# Fitting a minibinder around a phenylalanine

A phenylalanine sits on a helix of the target, a DUF6979 family protein from Aeromonas, in a site that mixes hydrophobic and charged side chains. Facing it is a 93-residue minibinder. Every structure and binding effect here is computed, not measured.

Target sequence: MNKTVYGLAAVEAAGLVSFGTKPREAWDMAVKDLSASARAKGCPRSAFIGLCDMGYVRKSKPIVFDVDELGKNARYAIEAVRILKNSSFNYKADKLWHTVIQESDNPEKQHNGQMHVVMALMDARLIDFSRV

Starting binder: EEFEEDELSEEQREQVKELLKDNAENFYFIVRYFRENGGPDERLEEIIQKALDSFFAKLKKILGDGSEELRYRLREIFLQFIEEKFEEEAEDD

The two are predicted to dock like this:
């Protein structure tokens, strides 16, 4: 499974959002040419959409103001971004996930692409930390 | 200077300048990430086309329907700005 693919998709989708495409449509367009299983993967999709819906992606329009209204995969992404705001710049996806999940019901759970979405947006400077 | 058309108000000129800067900056960050991470050229070309479509739609709202010639001139300026950003990166990176 190519985890860089979800990072590239996230950056493309964020670009489309900044040009006016709605987050769900932007993600679906960004993964259009990927395999059927990659297009159907919900964890990175929910992470991207949740970040946009909270206004954490540059130029996204916030429509959710309480993280508890989001599903779990989106909340993982939101927590990851909040950790990045308050920390040094030395995180990689696996370490960031470990930090996110260690206080949860199932700290042994593995992420399924959602941290690659977060890290790609961070690396591309597409996270609006003034809103975090 | 490119906006010395006598049909533009001061407000329209400011809105167009902000639109050009804002769209070019976002585009620059996306292109840089794709270059650094091996993003496919075909997907980058698709993003460029969508950015142009977005730019034209926003420009039409600012300038109105009767401004087609000016919109094409501004498209050329936007494309020039993107090319200059790419050339700067190639020389500096």
């Amino acid at each position: 499974m190519n985890k860089t693919v979800y990072g590239l998709a996230a950056v493309e989708a964020a670009g489309l959002v900044s040009f006016g495409t709605k987050p769900r449509e932007a993600w679906d367009m960004a993964v259009k040419d990927l395999s059927a299983s990659a297009r159907a993967k919900g964890c990175p999709r929910s992470a991207f959409i949740g970040l946009c819906d909270m206004g954490y992606v540059r130029k996204s329009k916030p429509i959710v103001f309480d993280v508890d209204e989001l599903g779990k995969n989106a909340r993982y992404a939101i927590e990851a971004v909040r950790i990045l705001k308050n920390s040094s710049f030395n995180y990689k996806a696996d370490k960031l996930w470990h930090t996110v999940i260690q206080e949860s019901d199932n700290p042994e759970k593995q992420h399924n692409g959602q941290m690659h979405v977060v890290m790609a947006l961070m690396d591309a400077r597409l996270i609006d930390f003034s809103r975090v | 200077e490119e906006f010395e058309e006598d049909e533009l108000s001061e407000e329209q000129r400011e809105q167009v300048k902000e639109l050009l800067k804002d769209n070019a900056e976002n585009f620059y960050f996306i292109v840089r990430y794709f270059r650094e991470n091996g993003g496919p050229d075909e997907r980058l070309e698709e993003i460029i086309q969508k950015a142009l479509d977005s730019f034209f739609a926003k420009l039409k709202k600012i300038l109105g329907d009767g401004s087609e010639e000016l919109r094409y001139r501004l498209r050329e300026i936007f494309l020039q700005f993107i090319e200059e950003k790419f050339e700067e990166e190639a020389e500096d990176d």

That phenylalanine is target Phe19. Each step makes substitutions in the binder and is compared with the current lead, the best design so far.

## Along the binder's first helix

Step 1. Imagine changing only Ile30 to His. How does affinity compare?

Prediction: Lower, so the starting design stays. Ile30 rests against target Val11, Gly15 and Phe19, whereas the variant cannot be placed reliably. A polar ring probably suits this hydrophobic patch poorly.

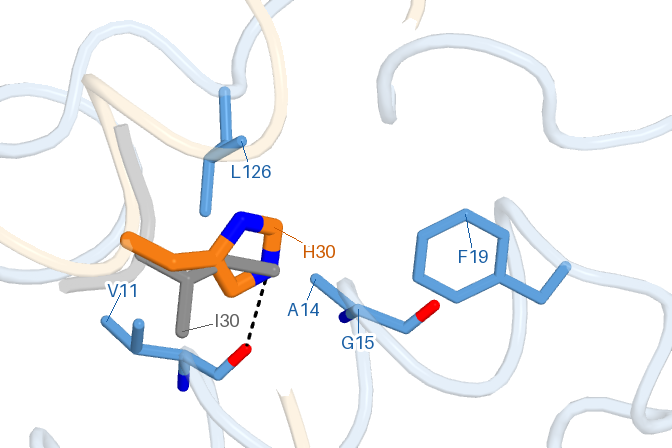
Ile30 to His near target Val11, Gly15 and Phe19, with the old side chain gray, the new one orange and target residues blue. In every panel, a dashed line is a polar contact in that particular model; the text goes by what most predictions agree on, which may be fewer bonds.

Step 2. If we swap Asn26 to Ile and Phe29 to Asp, does the binder hold on differently?

Prediction: Yes, it loses hold, and the pair is dropped. Asn26 grazes target Ser18, Phe19, Arg58 and Lys59, while Phe29 lies against target Arg58 and Arg125. The variant has no trustworthy bound position, so there are no new contacts to explain the loss.

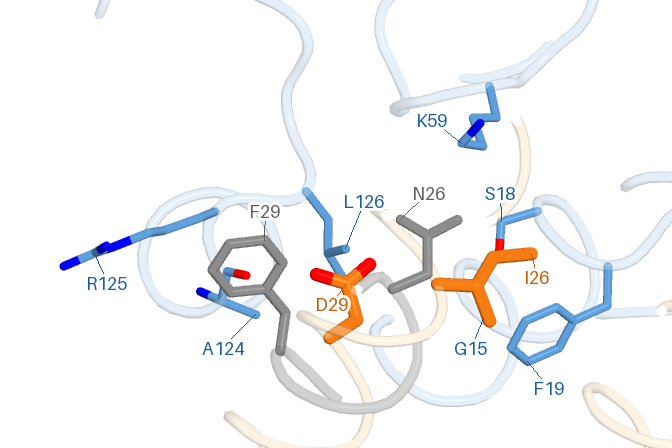
Asn26 to Ile and Phe29 to Asp, overlaid on the earlier pose near target Ser18, Lys59 and Arg125.

Step 3. With Leu19 to Asn, would the binder grip more firmly?

Prediction: Yes, more firmly, and this becomes the current lead. Neither side chain touches the target consistently. Elsewhere, binder Glu46 loses an unfavorable approach to target Glu12, but binder Glu25 loses its salt bridge to target Arg58. The contacts offer no clear explanation.

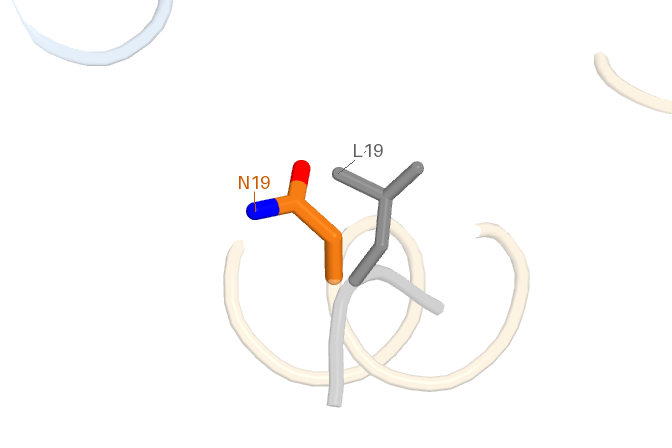
Leu19 to Asn, with no target residue close enough to draw.

Step 4. How would Asn26 to Ala, Tyr33 to Phe and Phe78 to Arg change the interaction?

Prediction: They would weaken it greatly, so none is kept. In the current lead, Asn26 hydrogen-bonds to target Arg58, Tyr33 covers target Leu8, Val11, Ala120 and Ala124, and Phe78 reaches target Phe19 from the third helix. The variant's placement is uncertain. Putting a charge in a hydrophobic contact may hurt, but no single cause is isolated.

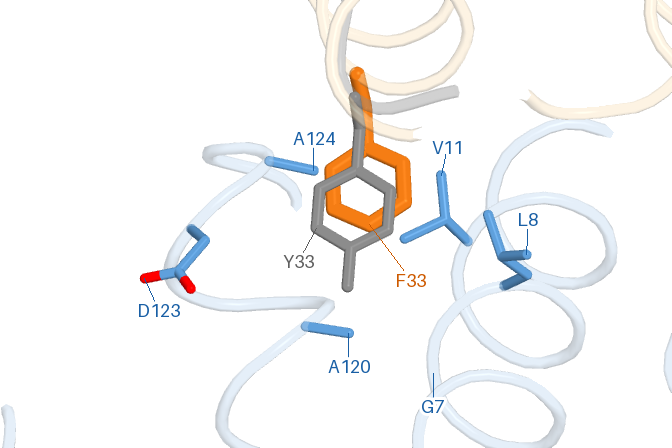
Tyr33 to Phe among target Leu8, Val11, Ala120 and Ala124.

Step 5. Which binds more tightly, the current lead or a variant with Asn37 to Leu and Gly38 to Ser?

Prediction: The current lead does, and it stays. Asn37 skims target Leu8, Leu37 meets target Lys3, and loop position 38 makes no lasting contact either way. Binder Tyr33 loses its packing against target Leu8 and Ala120, which may outweigh new polar contacts.

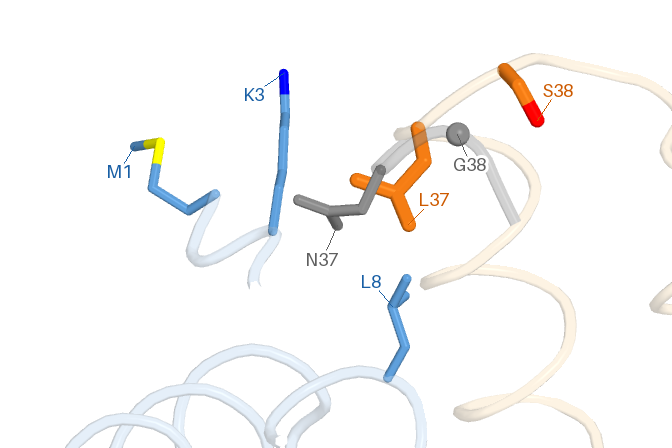
Asn37 to Leu and Gly38 to Ser near target Met1, Lys3 and Leu8.

Step 6. What is the call on Asn26 to Ile and Phe29 to Asp, now alongside binder Asn19: keep, cut or indifferent?

Prediction: Keep; binding improves. Position 26 trades a hydrogen bond to target Arg58 for packing against target Ser18, Arg58 and Lys59. Position 29 trades packing against target Arg125 for a salt bridge to Arg58. The pair plausibly suits basic side chains, which have hydrocarbon stems and charged tips. Only position 19 differs from step 2, so background evidently matters.

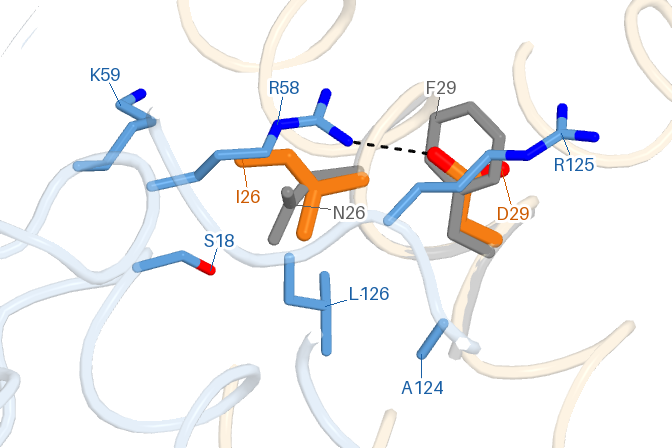
Asn26 to Ile and Phe29 to Asp beside target Ser18, Arg58, Lys59 and Arg125.

## Around target Val11 and Phe19

Step 7. Imagine Phe34 to Tyr together with Phe55 to Leu. How does affinity compare?

Prediction: Lower, so both phenylalanines stay. Phe34 contacts target Leu8 and Val11, while Tyr34 retains only Leu8. Leu55 loses the contact Phe55 makes with target Phe19. Thinner hydrophobic coverage is a likely cause.

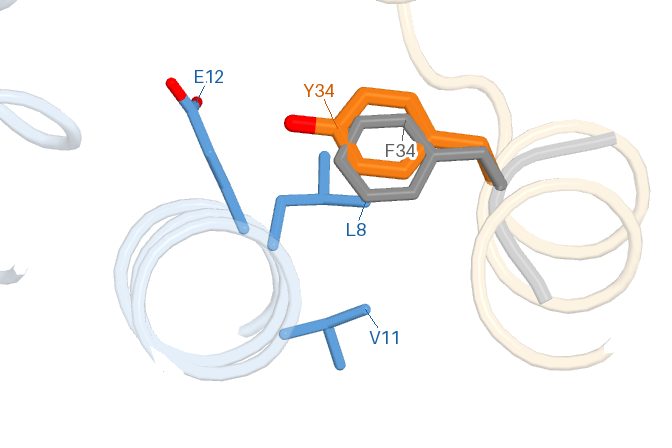
Phe34 to Tyr beside target Leu8, Val11 and Glu12.

Step 8. If we swap Phe55 to Tyr, Lys58 to His and Phe78 to Asn, does the hold change?

Prediction: Yes, it loosens, and the current lead stands. Both phenylalanines press against target Phe19, and Lys58 brushes it. None of their replacements keeps a stable contact, and binder Leu20 also leaves that ring, suggesting that the hydrophobic cluster around it opens.

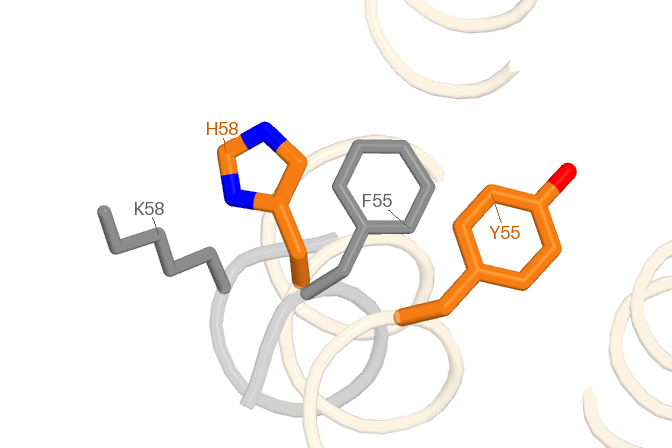
Phe55 to Tyr and Lys58 to His, with the old binder overlaid on the new pose and no target residue close enough to draw.

Step 9. With Asn23 to Tyr and Ile26 to Gln, would the binder hold more firmly?

Prediction: No, far less firmly, and both are discarded. Asn23 hydrogen-bonds to target Ser18 and nestles against Phe19 and Lys59, whereas Tyr23 keeps only Phe19. Gln26 bonds to target Ser18 and touches Arg58 and Leu126, but loses isoleucine's contact with Lys59. Tyrosine may be too bulky here, though either change could be responsible.

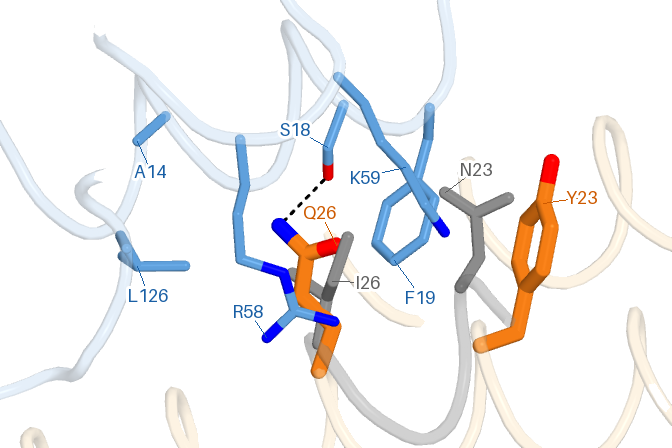
Asn23 to Tyr and Ile26 to Gln near target Ser18, Phe19, Arg58 and Lys59.

Step 10. How would Asn19 to Gln and Phe34 to Met change the interaction?

Prediction: They likely wouldn't, and neither is adopted. Both amides at position 19 only graze the target. Met34 keeps target Val11 and exchanges Leu8 for Glu12, so a flexible hydrophobic chain appears able to stand in for the ring.

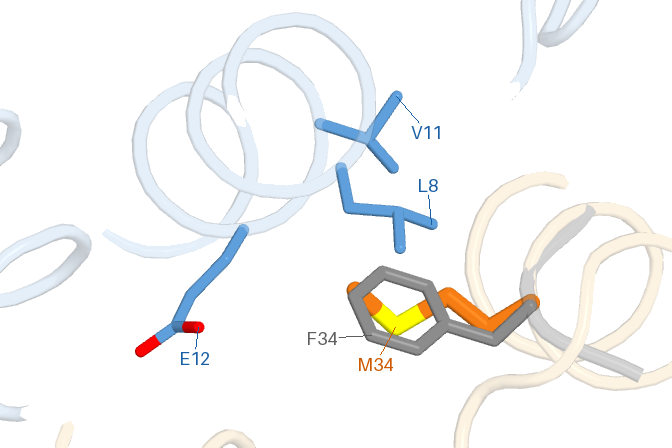
Phe34 to Met beside target Leu8, Val11 and Glu12.

## The binder's second helix and its neighbors

Step 11. Which binds more tightly, the current lead or a variant with Leu52 to Phe and Phe78 to Ile?

Prediction: The current lead, which is retained. Leu52 lightly touches target Phe19 and Phe78 sits against it, but neither replacement stays in contact. Binder Leu20 loses that ring too, again suggesting a disturbed cluster.

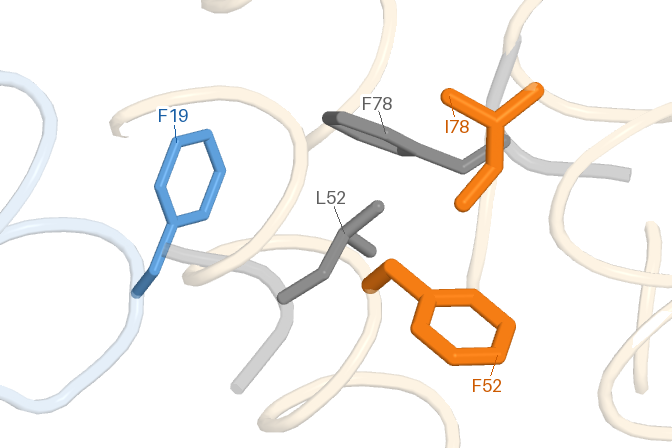
Leu52 to Phe and Phe78 to Ile near target Phe19.

Step 12. What is the call on Phe27 to Tyr, Tyr33 to Trp and Lys58 to Ile: keep, cut or indifferent?

Prediction: Indifferent; binding is flat, and the current lead remains. Tyr27 keeps target Gly15 and Phe19 and adds a hydrogen bond to the Gly15 backbone. Trp33 covers the same patch as Tyr33, and Ile58 settles against target Gly20, which lysine only skims. Binder Arg43 loses its links to target Ala30 and Asp33, perhaps cancelling these gains.

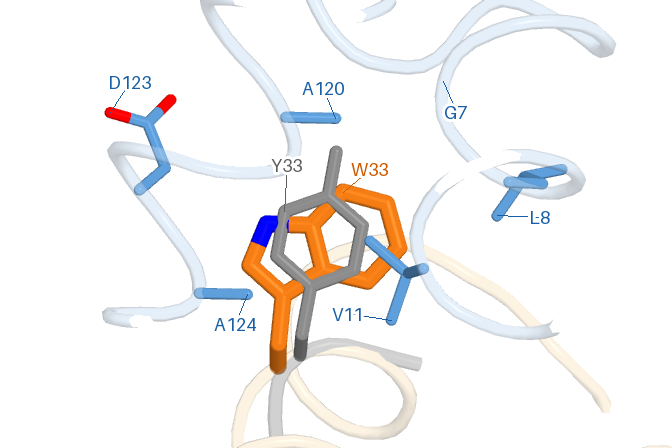
Tyr33 to Trp among target Leu8, Val11, Ala120, Asp123 and Ala124.

Step 13. Imagine Asp22 to Ser together with Ile47 to Leu. How does affinity compare?

Prediction: Higher, and both carry forward. Position 22 has only glancing contact with target Lys59 before and after. Leu47 keeps isoleucine's contact with target Glu12 and adds Leu16. Its different branching may fit better, although its effect is not isolated.

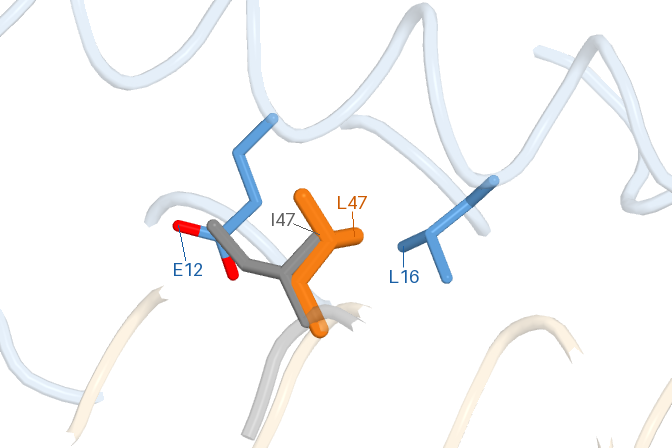
Ile47 to Leu beside target Glu12 and Leu16.

Step 14. If we swap Leu52 to Tyr and Lys58 to Phe, does the binder hold on differently?

Prediction: Yes, it loses hold, so neither stays. In the current lead, Lys58 hydrogen-bonds to the backbone of target Phe19, and Leu52 brushes that residue. Neither new ring engages the target steadily, and binder Phe27 loses target Gly15 and Phe19. The added bulk may shift the helices.

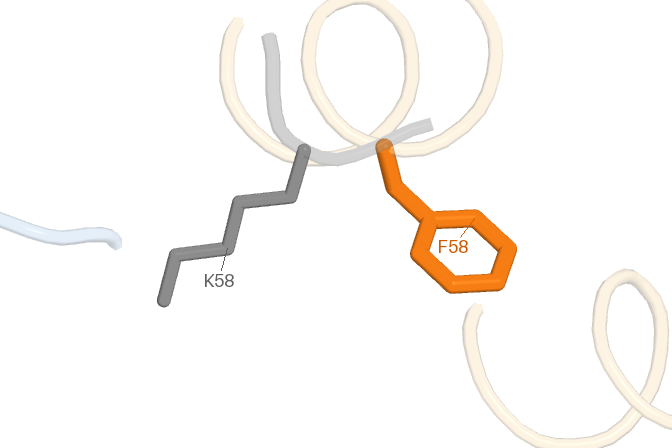
Lys58 to Phe, with the old binder overlaid on the new pose and no target residue close enough to draw.

Step 15. With Asn23 to His alone, would the binder grip more firmly?

Prediction: No, far less firmly, so Asn23 stays. It fits against target Phe19 and Lys59 and hydrogen-bonds to the latter, while the variant finds no dependable binding position. Together with step 9, this suggests that the spot suits a small amide better than a ring.

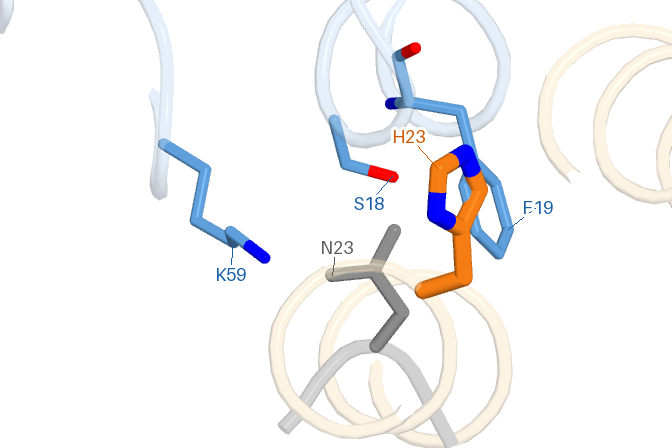
Asn23 to His, overlaid on the earlier pose near target Ser18, Phe19 and Lys59.

Step 16. How would Leu52 to Ile, Phe55 to Tyr and Lys58 to Ile change the interaction?

Prediction: They would strengthen it, and all three are kept. Position 52 still skims target Phe19, and position 55 still leans on it. Ile58 replaces a hydrogen bond to the target backbone with packing against Gly20, while binder Lys50 gains a salt bridge to target Glu12. Tyr55 and Ile58 also appear in steps 8 and 12, respectively, without an overall gain, so the combination may matter.

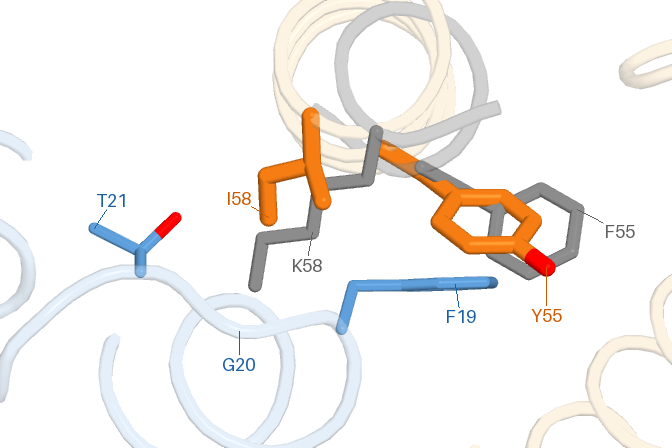
Lys58 to Ile and Phe55 to Tyr beside target Phe19, Gly20 and Thr21.

## The whole interface

Step 16 gives the best design, predicted to bind far better than the start, with a confidently modelled interface. It carries Asn19, Ser22, Ile26, Asp29, Leu47, Ile52, Tyr55 and Ile58.

Final binder: EEFEEDELSEEQREQVKENLKSNAEIFYDIVRYFRENGGPDERLEELIQKAIDSYFAILKKILGDGSEELRYRLREIFLQFIEEKFEEEAEDD

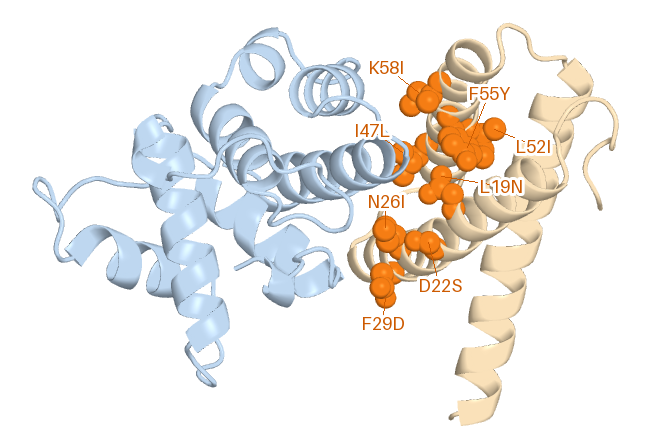
The final complex, with the target pale blue, the binder pale orange and side chains that differ from the start as orange spheres.

The predictions favor surrounding target Phe19 with hydrophobic and aromatic side chains, here binder Leu20, Phe27, Ala51, Tyr55 and Phe78. Over the patch around target Leu8 and Val11, they favor Ile30, a large aromatic at 33 and a hydrophobic residue at 34.

Near target Ser18, Arg58 and Lys59, they favor a small amide at binder position 23 and, with Asn19 present, a branched hydrophobic residue at 26 paired with an acid at 29. Binder Arg43 and Lys50 supply positive charge for target Glu12, while Leu47 covers target Leu16.

The predictions disfavor histidine at binder position 30 and rings at 23. On the weaker evidence of combined substitutions, they also argue against placing aromatics at 52 or replacing Phe78.